# Binding a Knr4/Smi1-like domain: a minibinder case study

The target was a Knr4/Smi1-like domain-containing protein from Streptosporangiaceae: MSTPSHDWLDLLRTGSEKILERAYQDNPEDRKYEDRDPQRLGSTGAGEQEIAQAEERLGITLPPSYRLYLQVANGWDIVGYGAGHLASTTAIGWLRDVDPGLTEAWPPGPPVPDEEYFIYGEEQDCCLHLRTEYIPDTLWIGEHDDGVFLLNPHIKTAEGEWEAWFMAPWMPGASRFRSFWDLMQDQYRGS

The starting design was a 65-residue minibinder: MTVKEKKKALFNELLPIAKEKYKSGELKNRAQVEVWILKELHLKGFKGLKEHYKENIDEILKILQ

In silico complex, binder last:
């Protein structure tokens, strides 16, 4: 069973509160502006028609954890340290269409064998273990500072999750996770 | 020299090389220039590249001028 929808709301709200509390410690005056804006703590989820329209436009079925997230929040404004966001169903798109210049920034490299590619966690090398040929066909779903959040349909789990990336020039390359849920847990761990 | 000083020294050596690659068309845009420089630093084993990027982005952008 993939992540239930109530786990998403808990992750998003708890993670956003931690980010805001750190920001308030750095700038106490910001607390007077209150973080009870419904759009910051509880974005309206996408309906089935909004999700289906995105899937039809993109020509795919979205991976389970990302689809469940969208039902809880159709966009989210507090991701990672600093300014970042997850885009709404109408704004997501293939990276080759959203930012073709970025797709050209990583030219083809030597083949990366499965033994190296499927290293996840601390031993993953963001550059040497990256198959750059996948980049144009990744789904852009948001951004954080100098980087982008991508979903990779080339690599799927048996449960239908797509590999999820945070990619930035200073990585350089991508930090890759087995699912969107794993990516977002990492984003809110305080890293 | 410290690790930070060695990283800066290599970065300074890479800047004119990246500029020549940009002028020749081997590197076609800002993203390719940034990735090439930072990948070269990464391949030499340097860490802390996010901080280095943010401290030195103005020097990288001068390549495009």
């Amino acid at each position: 069973m993939s992540t239930p929808s109530h786990d998403w709301l808990d992750l998003l709200r708890t993670g956003s509160e931690k980010i805001l509390e750190r920001a308030y410690q750095d700038n106490p005056e910001d607390r007077k502006y209150e973080d009870r804006d419904p759009q910051r703590l509880g974005s309206t989820g996408a309906g089935e028609q909004e999700i289906a329209q995105a899937e039809e436009r993109l020509g795919i079925t979205l991976p389970p954890s990302y689809r469940l997230y969208l039902q809880v929040a159709n966009g989210w404004d507090i991701v990672g340290y600093g300014a970042g966001h997850l885009a709404s169903t109408t704004a997501i798109g293939w990276l080759r269409d959203v930012d073709p210049g970025l797709t050209e920034a990583w030219p083809p490299g030597p083949p990366v064998p499965d033994e190296e590619y499927f290293i996840y966690g601390e031993e993953q090398d963001c550059c040497l273990h990256l198959r750059t040929e996948y980049i144009p066909d990744t789904l852009w779903i948001g951004e954080h500072d100098d980087g982008v959040f991508l979903l990779n349909p080339h690599i799927k789990t048996a449960e239908g999750e797509w590999e999820a990336w945070f990619m930035a020039p200073w990585m350089p390359g991508a930090s890759r996770f087995r699912s969107f849920w794993d990516l977002m847990q990492d984003q809110y761990r305080g890293s | 020299m410290t690790v930070k000083e060695k990283k800066k020294a290599l970065f300074n050596e890479l800047l004119p090389i990246a500029k020549e690659k940009y002028k020749s068309g081997e590197l076609k845009n800002r993203a390719q220039v940034e990735v090439w420089i930072l990948k070269e630093l990464h391949l030499k084993g340097f860490k802390g590249l996010k901080e280095h990027y943010k401290e030195n982005i103005d020097e990288i952008l001068k390549i495009l001028q």

The target site comprised a helical stretch (Gly101, Leu102, Glu104, Ala105) and loops bearing Trp106, Asp125 to Cys127, Asp145, Asp146 and Pro169 to Pro172. The binder approached it with helices 2 and 3. Below, residues numbered up to 65 belong to the binder, and all higher numbers to the target.

All structures and outcomes were computed rather than measured. Each variant was built from, and compared with, the best design so far, called the reference.

## 1. Tyr53Trp

Tyr53, in helix 3, lay against target Asp146, Pro169 and Trp170. Replacing it with tryptophan was computed to be unfavorable. Trp53 no longer reached Pro169, and Lys54 lost its salt bridge to Asp146, so the larger ring may have fitted poorly here.

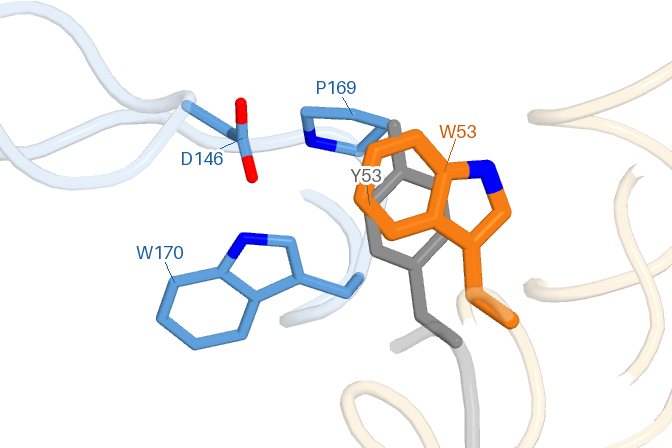
Tyr53Trp beside Asp146, Pro169 and Trp170, with the old side chain gray, the new one orange and target residues blue. In every panel, a dashed line is a polar contact in that particular model; only those that persist from model to model count as bonds in the text.

## 2. Lys39Met

Lys39, in helix 2, only grazed target Cys127 and Pro172. The methionine variant ranked higher and became the reference. Met39 settled against both residues, probably because a flexible, uncharged chain suited this nonpolar patch better than a charged one.

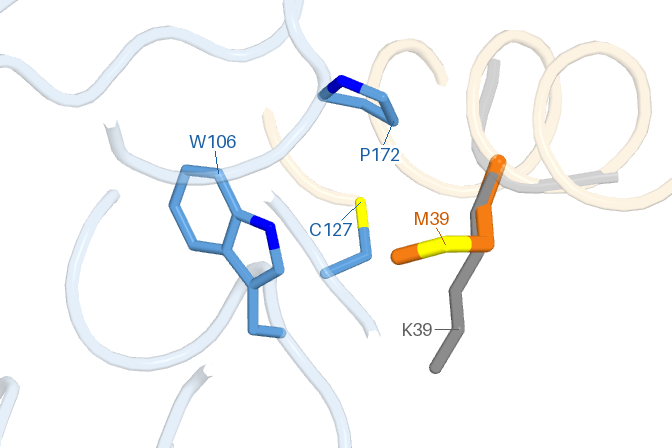
Lys39Met with target Trp106, Cys127 and Pro172.

## 3. Val35Ile, Leu43Ala, Lys54Glu

In helix 2, Val35 touched target Ala105, Trp106 and Pro169, and Leu43 brushed Leu128. In helix 3, Lys54 paired with Asp145. The variant underperformed in silico. Ile35 added Pro107 and Ala43 lost contact, while Glu54 placed a negative charge near Asp146. Repulsion was a plausible cause, though not isolated.

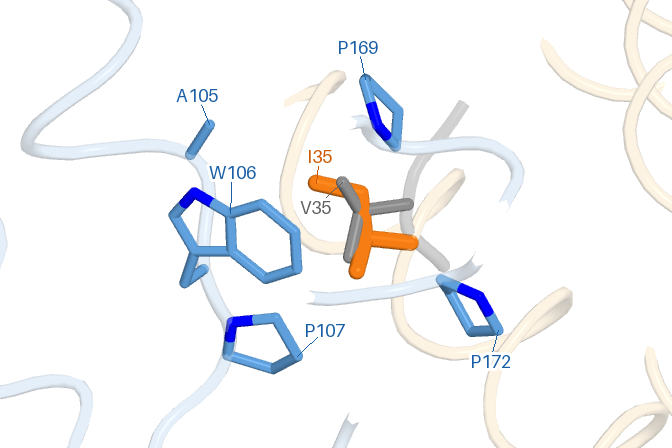
Val35Ile with target Ala105, Trp106, Pro107 and Pro169.

## 4. Asn29Lys, Val35Ala

Asn29, in the loop before helix 2, skimmed target Gly101, while Val35 met Ala105, Trp106 and Pro169. This pair ranked far lower. Lys29 formed a salt bridge with Glu104, but Ala35 retained only Trp106. The new ion pair apparently could not offset the lost nonpolar contact.

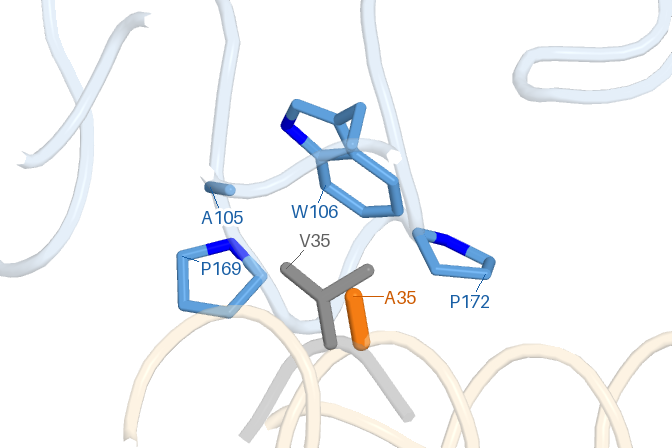
Val35Ala with target Ala105, Trp106 and Pro169.

## 5. Gln32Arg, Glu34Leu

In helix 2, Gln32 touched target Glu104 and Ala105 and hydrogen-bonded to the Glu104 backbone; Glu34 rested against Pro169. The substitutions were computed to be unfavorable. Arg32 kept the hydrogen bond and traded its other Glu104 contact for Pro107, while Leu34 scarcely reached Pro169. With gains elsewhere, the contacts offered no clear explanation.

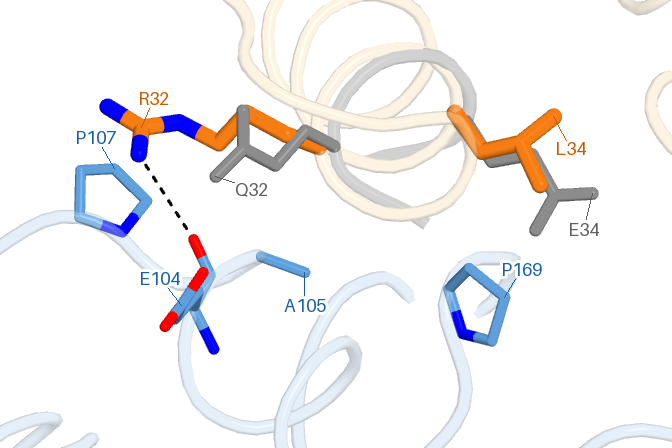
Gln32Arg and Glu34Leu with target Glu104, Ala105, Pro107 and Pro169.

## 6. Lys50Tyr, Tyr53Gly

Both helix 3 residues leaned on target Trp170, and Lys50 also formed a salt bridge with Asp145. The variant underperformed in silico by a wide margin. Neither replacement held a steady contact, and the binder shifted, suggesting that these positions had jointly anchored the helix.

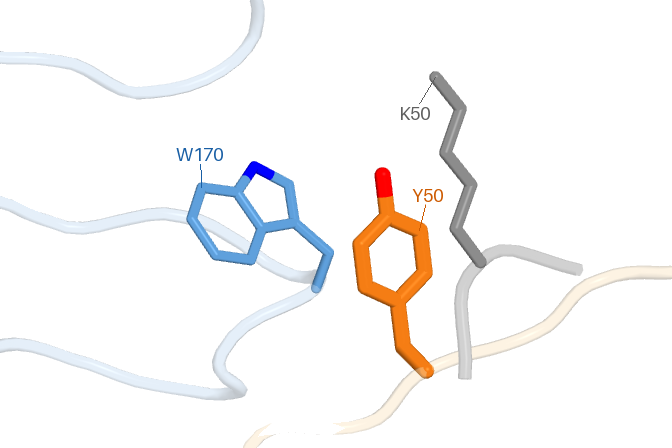
Lys50Tyr near target Trp170, with the two binders superposed.

## 7. Gln32Ala, His42Tyr

Gln32 contacted target Glu104 and Ala105. His42, in helix 2, hydrogen-bonded to Asp125 and touched Cys127 and Pro172. The pair outperformed the reference in silico and was carried forward. Ala32 kept only Ala105, while Tyr42 preserved the histidine's interactions and also lay against Asp125. The longer ring may have covered this loop better, although either substitution could have contributed.

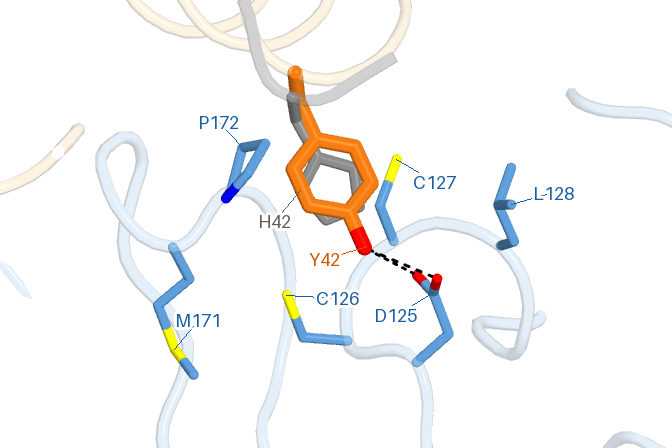
His42Tyr with target Asp125, Cys127 and Pro172.

## 8. Leu38Lys, Tyr42Asn, Lys54Arg

Leu38, in helix 2, covered target Pro169 and Trp170. Tyr42 engaged Asp125, Cys127 and Pro172, and Lys54 paired with Asp145 and Asp146. The variant ranked far lower, and no reliable binding arrangement emerged. Putting a charge against nonpolar rings while removing the tyrosine ring probably undermined the central interface.

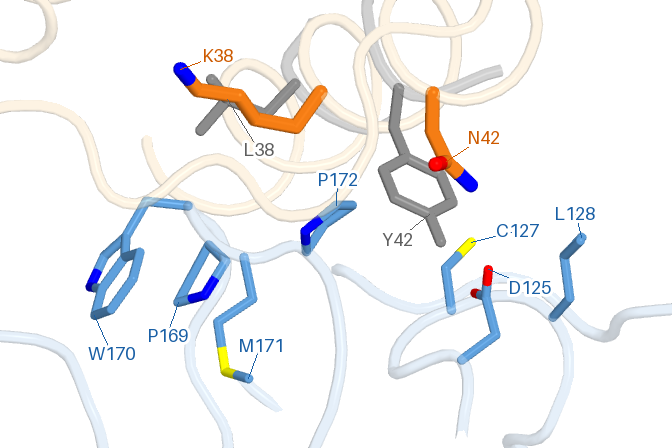
Leu38Lys and Tyr42Asn with target Asp125, Cys127, Pro169, Trp170 and Pro172.

## 9. Leu49Val, Lys54Gly

Leu49, in helix 3, lightly touched target Trp170 and Pro172, and Lys54 bridged Asp145 and Asp146. This combination was computed to be strongly unfavorable. Val49 remained marginal and Gly54 made no lasting contact, although Arg30 picked up Asp146. Losing the lysine's salt bridges may have mattered, as may glycine's tendency to destabilize helices.

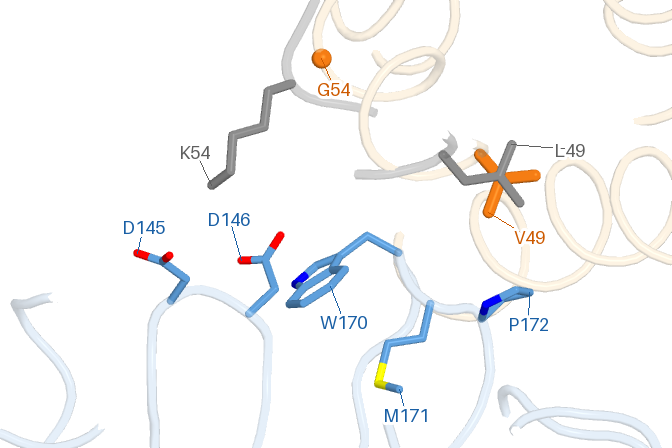
Leu49Val and Lys54Gly with target Asp145, Asp146, Trp170 and Pro172.

## 10. Lys28Arg, Tyr42Leu, Lys50Asp

The loop residue Lys28 grazed target Glu104. Tyr42 held Asp125, Cys127 and Pro172, while Lys50 met Asp145 and Trp170. The variant fell far below the reference in the ranking and could not be placed with confidence. Leucine cannot supply tyrosine's hydrogen bond, and Asp50 would probably repel Asp145.

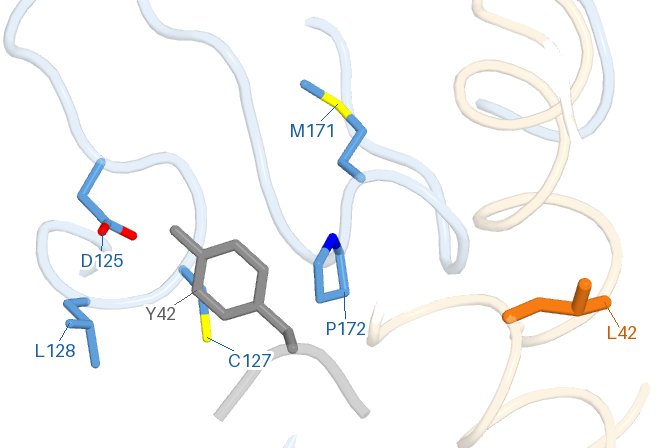
Tyr42Leu superposed on the reference complex, with target Asp125, Cys127 and Pro172.

## 11. Leu38Phe, Tyr53His, Ile57Lys

Leu38 and Tyr53 both touched target Pro169 and Trp170, and Tyr53 also met Asp146. Ile57, in helix 3, had no stable contact. Together the substitutions ranked higher, giving a new reference. Phe38 lay against Trp170 and Pro172, His53 kept Asp146 and Trp170, and Lys57 took over the Asp146 salt bridge from Lys54. Aromatic packing and the added positive charge may both have helped.

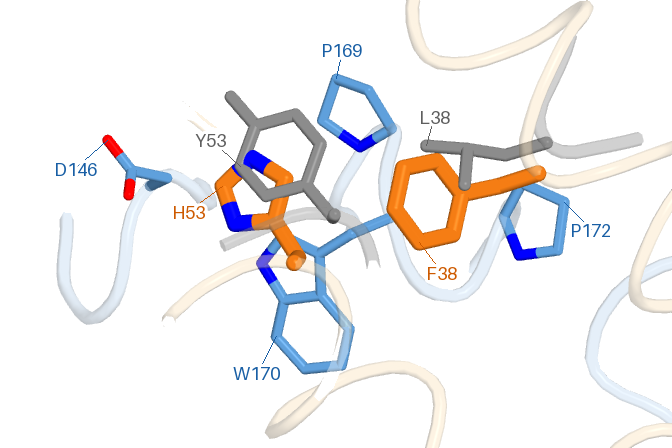
Leu38Phe and Tyr53His with target Asp146, Pro169, Trp170 and Pro172.

## 12. Val35Phe, Lys50Trp

Val35 sat against target Ala105, Trp106 and Pro169; Lys50 touched Trp170 and paired with Asp145. The variant underperformed in silico. Phe35 exchanged Ala105 for Pro107 and Pro172, and Trp50 met Tyr81 and Trp170. The salt bridges from positions 50 and 57 disappeared, however, and the extra bulk apparently did not compensate.

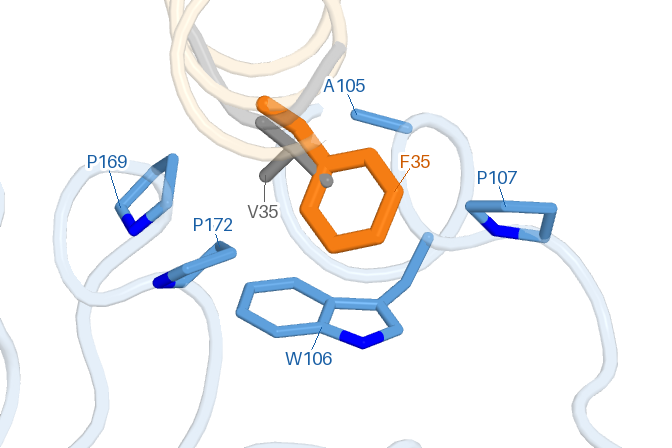
Val35Phe with target Ala105, Trp106, Pro107, Pro169 and Pro172.

## 13. Phe38Val

Phe38 rested against target Trp170 and Pro172. Valine here ranked lower. It reached the same partners, but Val35 lost Ala105 and Met39 lost Pro172. This single substitution suggested that the phenyl ring filled the space better and helped seat its neighbors.

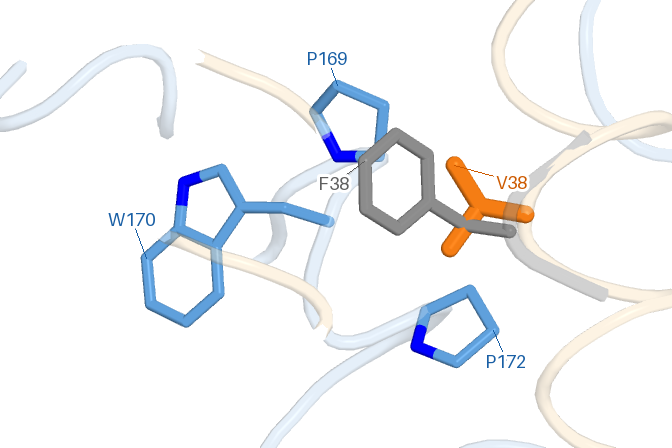
Phe38Val with target Pro169, Trp170 and Pro172.

## 14. Ala31Met, Met39Ile, Leu49Val

Ala31, in helix 2, touched target Leu102, Met39 met Cys127 and Pro172, and Leu49 skimmed Trp170 and Met171. The set was computed to be unfavorable. Met31 added Ala105 and Pro169, Ile39 added Trp106 and Pro107, and Val49 stayed peripheral. Tyr42 lost a contact with Cys126, but the broader packing left the outcome largely unexplained.

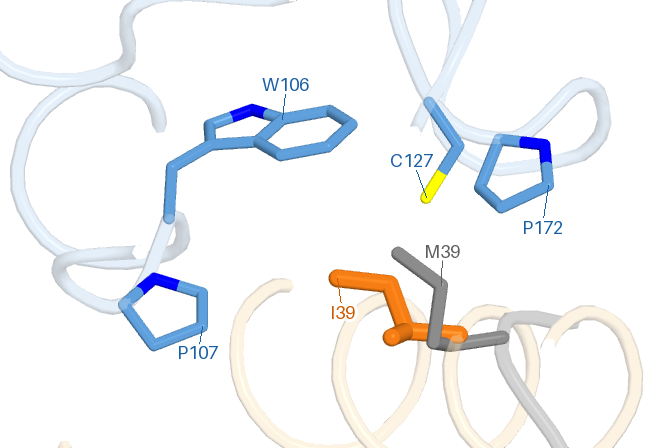
Met39Ile with target Trp106, Pro107, Cys127 and Pro172.

## 15. Val35Ala, Phe38Arg, Lys50Met

Val35 and Phe38 together covered target Ala105, Trp106, Pro169, Trp170 and Pro172, while Lys50 engaged Asp145 and Trp170. The variant severely underperformed in silico, yielding no dependable complex. The likely liabilities were a smaller side chain at 35, a charge on the nonpolar surface at 38 and no possible salt bridge at 50.

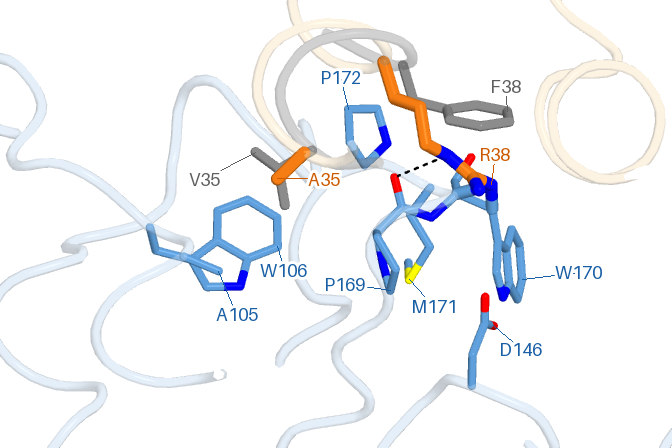
Val35Ala and Phe38Arg with target Ala105, Trp106, Pro169, Trp170 and Pro172.

## 16. Ala32Gly

Ala32 touched target Ala105. Glycine ranked about level with it, and the reference was kept. The contact became faint, implying that the methyl group contributed little.

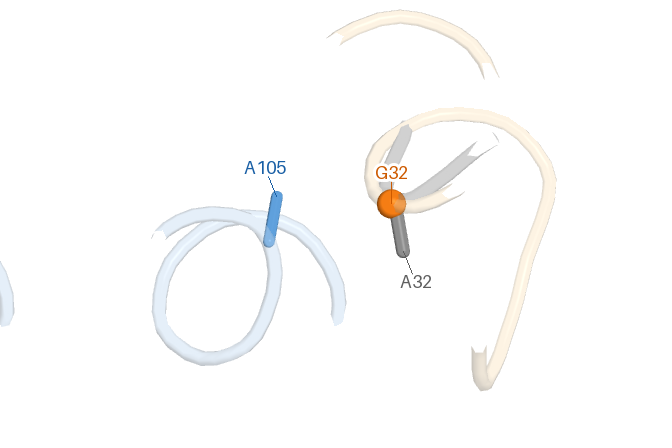
Ala32Gly beside target Ala105.

## 17. Ala32Leu, Glu34Asp, Phe38Trp

Ala32 met target Ala105, Glu34 brushed Pro169, and Phe38 lay against Trp170 and Pro172. The combination was computed to be highly unfavorable, and its placement on the target was uncertain. Enlarging positions 32 and 38 may have crowded the interface, and aspartate is a poorer helix former than glutamate.

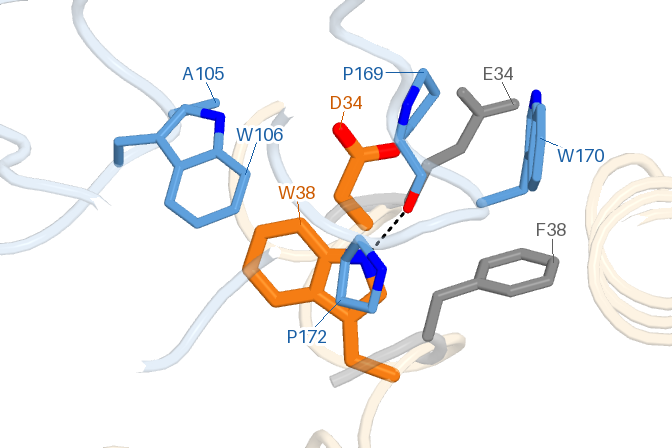
Glu34Asp and Phe38Trp with target Trp106, Pro169, Trp170 and Pro172.

## The resulting design

The best design was variant 11: MTVKEKKKALFNELLPIAKEKYKSGELKNRAAVEVWIFMELYLKGFKGLKEHHKENKDEILKILQ

It carried Gln32Ala, Leu38Phe, Lys39Met, His42Tyr, Tyr53His and Ile57Lys. It ranked far higher than the starting design, and its interface was predicted with confidence.

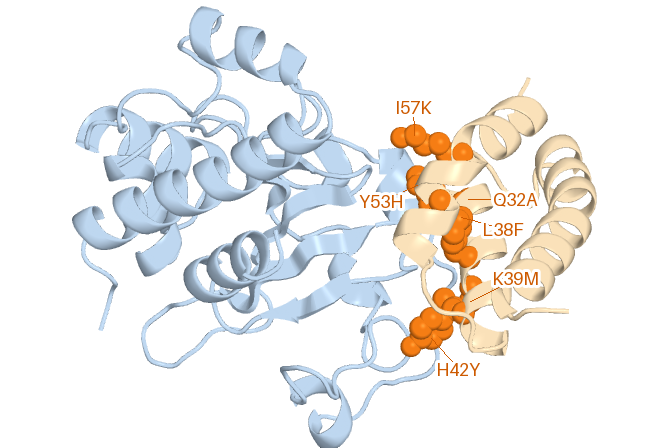
The final complex, with the target pale blue, the binder pale orange and the substituted side chains as orange spheres.

## What this target wants from a binder

On helix 2, the predictions favor a mostly nonpolar face: valine at 35 against target Ala105, Trp106 and Pro169, phenylalanine at 38 against Trp170 and Pro172, and methionine at 39 against Cys127 and Pro172. Tyrosine at 42 combines packing with a hydrogen bond to Asp125. Alanine serves at 31 and 32, with glycine tolerated at 32.

On helix 3, they favor a modest ring at 53 beside Trp170, and lysines at 50, 54 and 57 near Asp145 and Asp146.

They disfavor acidic residues near those aspartates, loss of the lysines, charge at 38, shrinking 35 or 38, removing the ring at 42, and tryptophan at 53. Only the preferences for Met39 over lysine, Phe38 over valine and Tyr53 over tryptophan, and the tolerance of Gly32, rest on single substitutions; the others are inferred from combinations.